# Reading a nanobody interface on a plant DHHA1 domain

The surface this nanobody covers, on a DHHA1 domain-containing protein from flowering plants, is a set of strands bordered by helices and loops, one rich in glycine. It mixes nonpolar side chains with charges of both signs.

Target sequence: MSIQMGSYLIRLLELDPEQVISRGQVTLSQKQTLIDDCLQKSFEIALGCGQFGNCLAVNADAISMLRSELGNQLANKSRNSNLRAIGAVVYKVPELNNDEMLKISLRSLGQEDMTSISQEFGGGGHRNASSFLLSVAEFEKWKVGAEPSNAETA

Starting nanobody: DVQLVESGGGLVQPGGSLRLSCAASGDIRSLALLGWYRQAPGKQRELVATITYRGDTNYADSVKGRFTISRDNAKNTVYLQMNSLRPEDTAVYYCNAVKVPSAERENEYWGQGTLVTVSS

This is the structural model for those sequences.
């Protein structure tokens, strides 16, 4: 161990959790725990109100920087649930200062092409990783088992 | 890079109408969201209306029923039809666009603004 070990521990203890996560000082075990907690709260959606089949989604506002790993593991969970092998990672983008908009980040396993889905919503990306923007109100319509009372206000 | 150019501002009497236009040019692929914001003197910029690529609209409560946002994706242009204008609608109106070119990025662009004055 180098002379720097004590200095590193002191600096880590002084940081708040958000700064540690944003600086990439979170260990691999801590990252997987955060991902696992999020995956346990996954829910089913009908992509494009069913136009593109069903997959699992998660709200990732707290860990959106992990969206790639989270999305890949969610795509696997979707496949294991006999859904389309897609993971939909959903979060707000605070820099846009628009509480009515969500970013929908899609990840897929090998054979699924996400680009065509995201392009239907004005987004983009690659075969296995793409994204688009969607209103909160529209995303609620995609949730399987969504409450009818929200639909009456449209 | 994306450039946004607003037009259609001007002086109008209360109860009148104006139509704002905003033309997008440059690398205009993946314009996922277009919108209008406004800033009155001494106030913070506020959302007026947004429209998604698929046409889903959202309006500030203060303009619902009076203002209509629309977009023409073939022309890469967003419009704001403003009816029943009131003195409190006086502001500089800014066009806003959000580009989502990949799973990892979003980019926000602003126009220079166009002044709307509602006054007798």
């Amino acid at each position: 161990m180098s002379i720097q070990m004590g200095s590193y521990l002191i600096r880590l203890l002084e940081l708040d959790p958000e700064q540690v996560i944003s600086r990439g000082q979170v260990t691999l075990s801590q990252k997987q725990t955060l991902i696992d907690d999020c995956l346990q709260k996954s829910f089913e959606i009908a992509l494009g109100c069913g136009q593109f089949g069903n997959c699992l989604a998660v709200n990732a506002d707290a860990i959106s920087m992990l969206r790639s790993e989270l999305g890949n593991q969610l795509a696997n969970k979707s496949r294991n649930s006999n859904l389309r092998a897609i993971g939909a990672v959903v979060y707000k983008v605070p820099e846009l200062n628009n509480d009515e908009m969500l970013k929908i980040s899609l990840r897929s396993l090998g054979q699924e092409d996400m680009t065509s889905i995201s392009q239907e919503f004005g987004g983009g990306g690659h075969r296995n990783a793409s994204s688009f923007l969607l209103s909160v109100a529209e995303f609620e319509k995609w949730k399987v088992g969504a409450e009818p009372s929200n639909a009456e206000t449209a | 890079d994306v450039q946004l150019v607003e037009s259609g501002g001007g002086l109008v009497q209360p109860g009148g109408s104006l139509r704002l236009s905003c033309a997008a040019s440059g690398d205009i692929r993946s314009l996922a969201l277009l919108g209008w914001y406004r800033q009155a003197p001494g106030k913070q910029r506020e959302l007026v209306a947004t429209i998604t690529y698929r046409g889903d609209t959202n309006y500030a409560d203060s303009v619902k029923g009076r203002f209509t946002i629309s977009r023409d994706n073939a022309k890469n242009t967003v419009y704001l039809q403003m009816n029943s204008l009131r003195p409190e609608d006086t502001a500089v109106y800014y066009c806003n666009a959000v580009k989502v070119p990949s799973a990892e990025r979003e980019n926000e662009y602003w126009g220079q603004g166009t002044l709307v004055t509602v006054s007798s």

Numbering runs sequentially along each chain, not by an antibody scheme. Every structure and outcome here is a model's prediction, untested by experiment. Each step edits the incumbent, the best binder so far.

## 1. S102N+E106Q

Q: What does S102N+E106Q do in CDR3?

A: It is predicted to be severely damaging. In the incumbent, the backbone of S102 hydrogen-bonds to target S131, while E106 touches target V93 and forms a salt bridge with K103, close to the like-charged E95. The variant has no reliable placement. Glutamine gives up the bridging charge, a possible cause, but the edits are not separated.

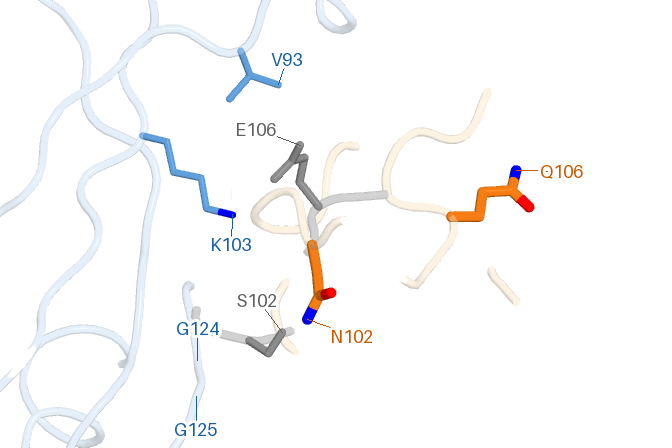
S102N+E106Q overlaid on the earlier pose near V93, K103, G124 and G125, with old side chains gray, new ones orange and target residues blue. Here and below, any dashes link polar atoms that lie close in one sampled model; a bond that most other predictions lack is treated as absent in the text.

## 2. L33F+T50N

Q: How does L33F+T50N, in CDR1 and CDR2, fare?

A: It scores far below the incumbent. L33 rests against target M101 and L133, and T50 only grazes N98. A phenyl ring may crowd that nonpolar patch, though with no dependable pose either edit could be responsible.

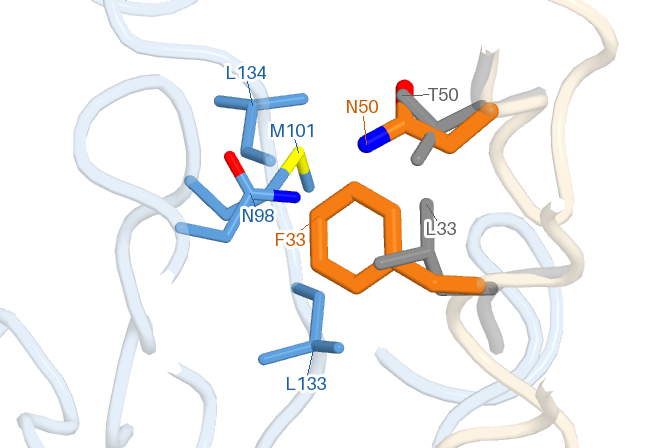
L33F+T50N overlaid on the earlier pose, with target N98, M101 and L133.

## 3. A32L+E108F

Q: What follows from A32L+E108F, in CDR1 and CDR3?

A: The pair is predicted to destabilize the complex greatly. A32 touches target L133 and E108 touches L96. Nonpolar replacements suit such partners in principle, but both add bulk, and the model no longer settles on a pose.

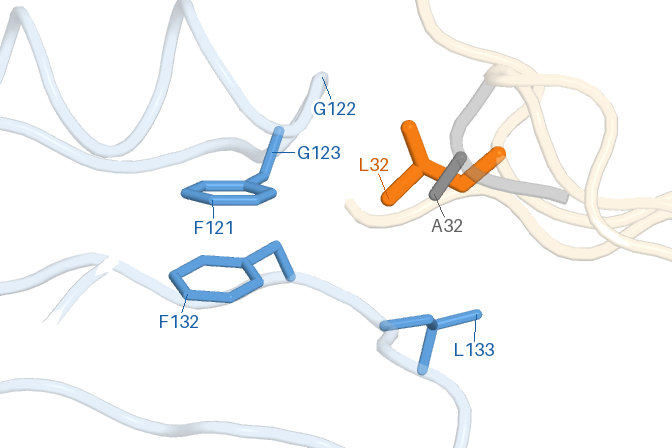
A32L with target F121, F132 and L133.

## 4. V100T

Q: What happens when V100T puts a hydroxyl into CDR3?

A: It is predicted to be tolerated, scoring about level. Threonine, shaped like valine, keeps the backbone pairing with target G124 and the contact with L133, and now hydrogen-bonds to the S131 backbone. Binder A103 gains a bond to target S105, but binder E104 loses its hydrogen bond and salt bridge to R67. These and other shifts may cancel, and V100 stays.

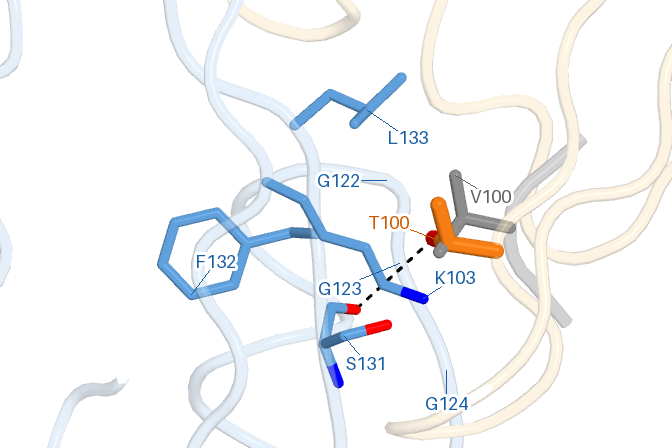
V100T with target G124, S131 and L133.

## 5. Y53F+V98L

Q: How does Y53F+V98L, in CDR2 and CDR3, compare?

A: It underperforms badly in silico. Y53 lies across target E120, F121 and G122, and V98 meets L96 and L133. Removing a hydroxyl and lengthening a nonpolar side chain look mild, yet together they leave no trustworthy pose.

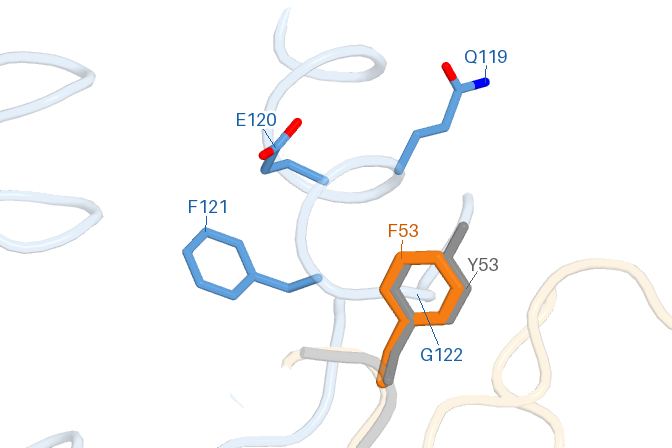
Y53F with target E120, F121 and G122.

## 6. S102Q

Q: What does S102Q do by itself?

A: The predicted damage is large. S102 bonds to target S131 through its backbone, which glutamine could also do, yet the variant cannot be placed with confidence. Perhaps the side chain is too long for this part of CDR3.

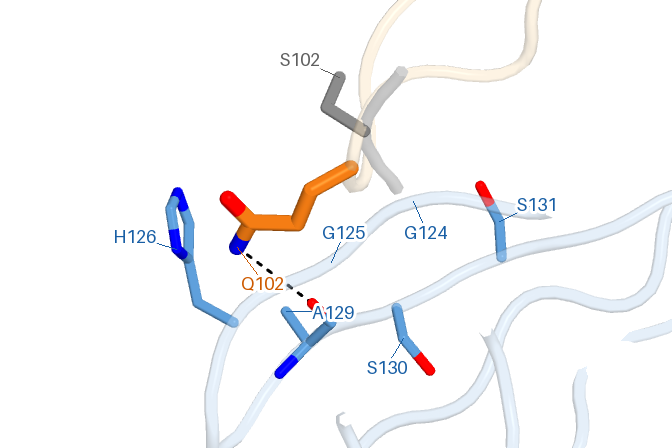
S102Q with target G124, G125 and S131.

## 7. S30R+S102N

Q: What comes of S30R+S102N, in CDR1 and CDR3?

A: It outperforms the incumbent in silico and replaces it. S30 only brushed the target's G122–G124 loop, whereas the longer arginine lies against Q119 and G122. N102, shorter than glutamine, keeps the bond to S131. Binder Y37, in the framework, gains a hydrogen bond to the target's L96 backbone, while binder R105 loses one to K103.

Neither edit can claim the gain alone. Still, asparagine can fit at 102, which casts suspicion on E106Q in step 1.

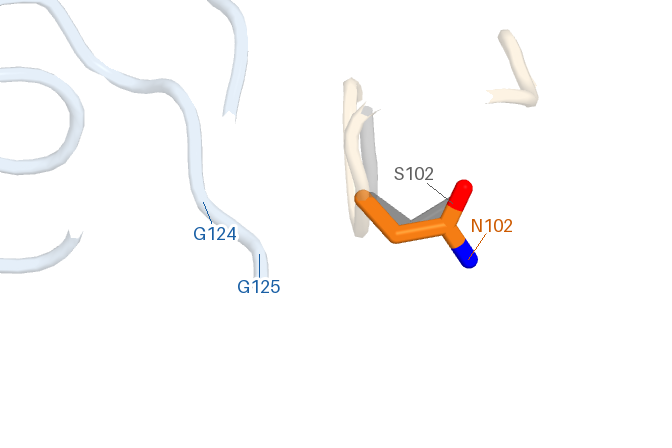
S102N with target G124 and G125.

## 8. R30G+T50I

Q: Where does R30G+T50I, in CDR1 and CDR2, land?

A: Far below the incumbent, with no reliable pose. Glycine removes the side chain that reached target Q119 and G122, and isoleucine puts a larger nonpolar group near polar N98. Either could matter.

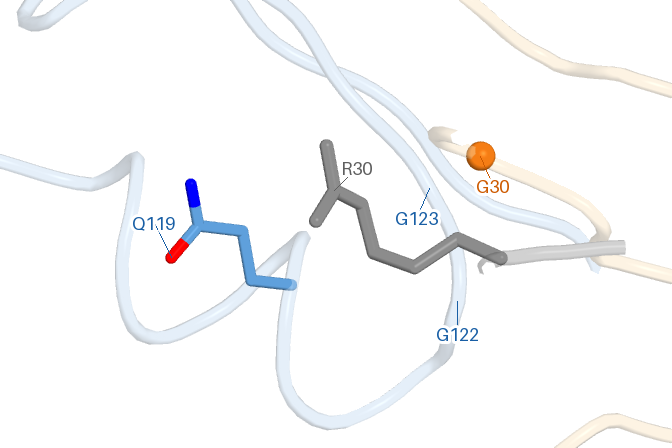
R30G with target Q119, G122 and G123.

## 9. D56I

Q: What is the effect of D56I in CDR2?

A: It is predicted to be strongly destabilizing. D56 sits near target E138, so removing its charge might seem a relief, but the pose becomes uncertain. The contacts do not explain this.

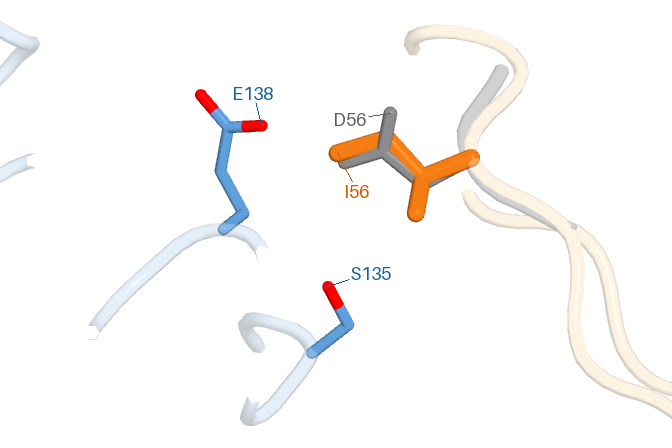
D56I overlaid on the earlier pose, with target S135 and E138.

## 10. D56S+E106Q

Q: And D56S+E106Q, which neutralizes acids in CDR2 and CDR3?

A: This pair underperforms by a wide margin in silico and has no dependable placement. Serine removes the like charge near target E138, while glutamine forfeits the salt bridge to K103. Both positions have featured in earlier losses, so the blame stays unassigned.

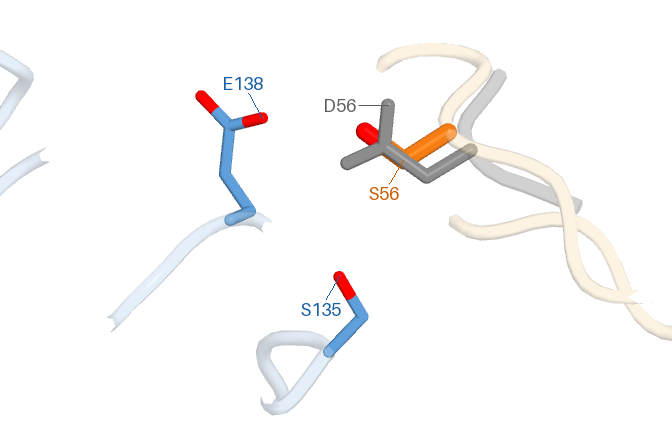
D56S with target S135 and E138.

## 11. Y53L

Q: What happens with Y53L in CDR2?

A: The model finds it highly damaging and cannot settle the binder's position. Tyrosine covers target E120, F121 and G122 with a flat ring tipped by a hydroxyl. Leucine has neither feature, and either or both may be needed.

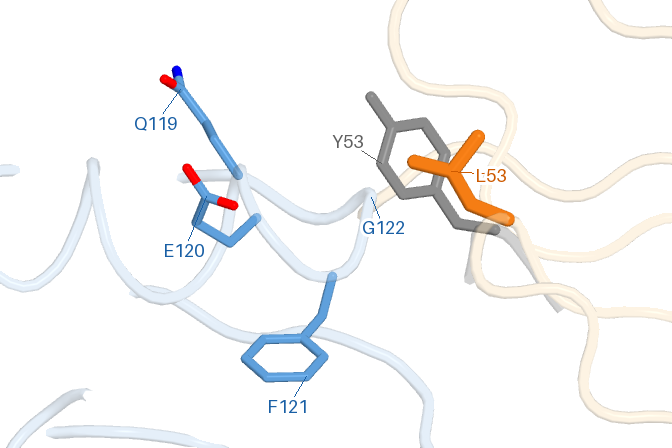
Y53L overlaid on the earlier pose, with target E120, F121 and G122.

## 12. R29D+E104D

Q: How does R29D+E104D, in CDR1 and CDR3, perform?

A: It scores above the incumbent and is carried forward. Position 29 has no lasting target contact with either residue. The shorter D104 keeps the salt bridges to target R67 and R107, though the backbone hydrogen bond to R67 drops out. Aspartate evidently can serve these arginines, but the contacts do not account for the gain.

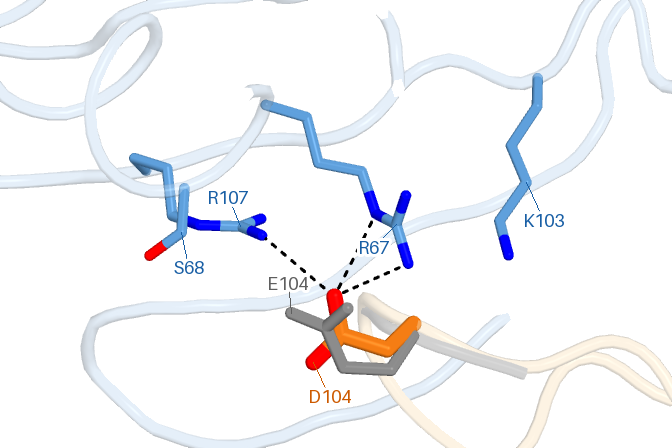
E104D with target R67, K103 and R107.

## 13. Y53N+D104F

Q: What does Y53N+D104F do, in CDR2 and CDR3?

A: It is predicted to destabilize the complex severely, leaving no credible pose. Asparagine removes the ring from target E120–G122, and phenylalanine cannot form salt bridges with R67 and R107. Either loss might suffice.

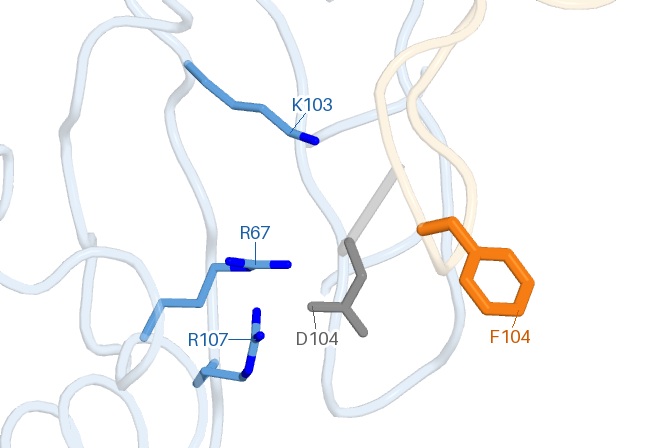
D104F overlaid on the earlier pose, with target R67, K103 and R107.

## 14. L31S+D104Y

Q: How does L31S+D104Y, in CDR1 and CDR3, turn out?

A: It scores far below the incumbent. Position 31 makes no persistent target contact before or after. Y104 only skims target R67, S68, K103 and R107, and the salt bridges are gone. Binder R30 also leaves Q119 and G122, and binder P101 loses its backbone bond to G125. The missing charge is a likely cause, although L31S could disturb CDR1.

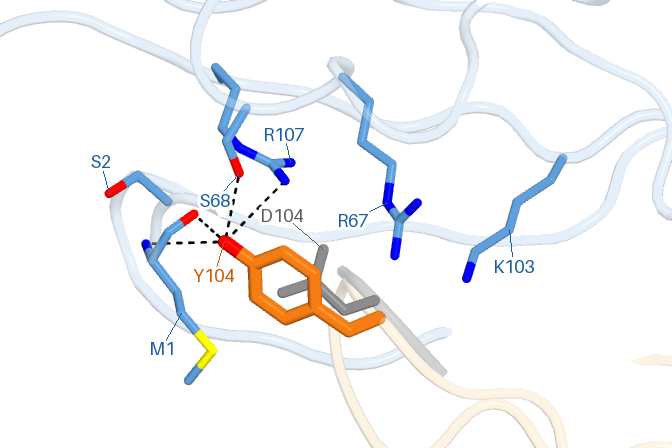
D104Y with target R67, S68, K103 and R107.

## 15. E108L

Q: What does E108L do in CDR3?

A: It is predicted to be advantageous and becomes the incumbent. Glutamate touched target L96, and leucine meets both L96 and E95. Binder L33 now reaches L96 too, while binder N58 loses contact with E100. An uncharged, nonpolar side chain plausibly suits a leucine flanked by an acid. The losing pair in step 3 put bulkier phenylalanine here, but also carried A32L.

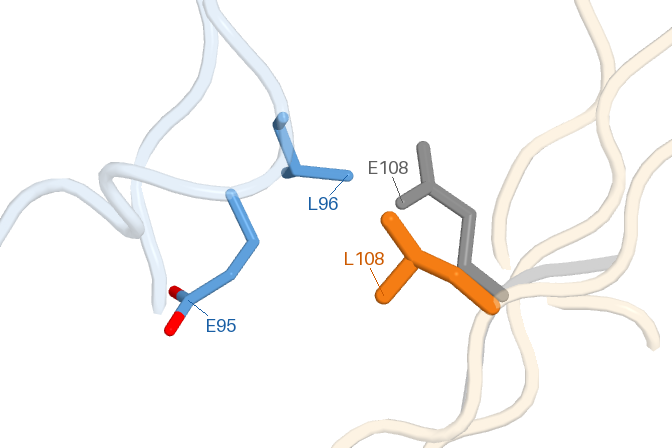
E108L with target E95 and L96.

## What the target wants

The best design carries R29D+S30R+S102N+E104D+E108L. It scores far above the starting nanobody, and its interface is predicted with confidence.

Final nanobody: DVQLVESGGGLVQPGGSLRLSCAASGDIDRLALLGWYRQAPGKQRELVATITYRGDTNYADSVKGRFTISRDNAKNTVYLQMNSLRPEDTAVYYCNAVKVPNADRENLYWGQGTLVTVSS

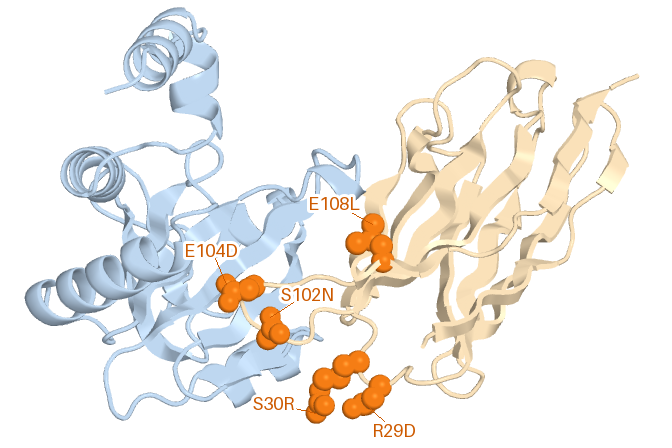
The whole final complex, with the target pale blue, the binder pale orange and side chains that differ from the start as orange spheres.

The predictions favor a CDR3 whose backbone, at positions 100–102, bonds to target G124, G125 and S131. Valine or threonine works at 100, and serine or asparagine at 102. They also favor acids at 104, facing target R67 and R107, and probably at 106, facing K103.

Target L96, M101 and L133 are best met, among the designs tried, by modest nonpolar side chains: binder A32, L33, V98 and L108. Along target Q119–G122, the best design keeps R30, Y53 and R54, the last forming a salt bridge with E120.

The predictions argue against glutamine at 102, leucine at 53 and isoleucine at 56, where aspartate is best kept despite the nearby like charge. Aromatic rings at 104, other replacements at 53, changes at 50 and extra bulk at 32, 33 or 98 also call for caution, though those were tried only in pairs.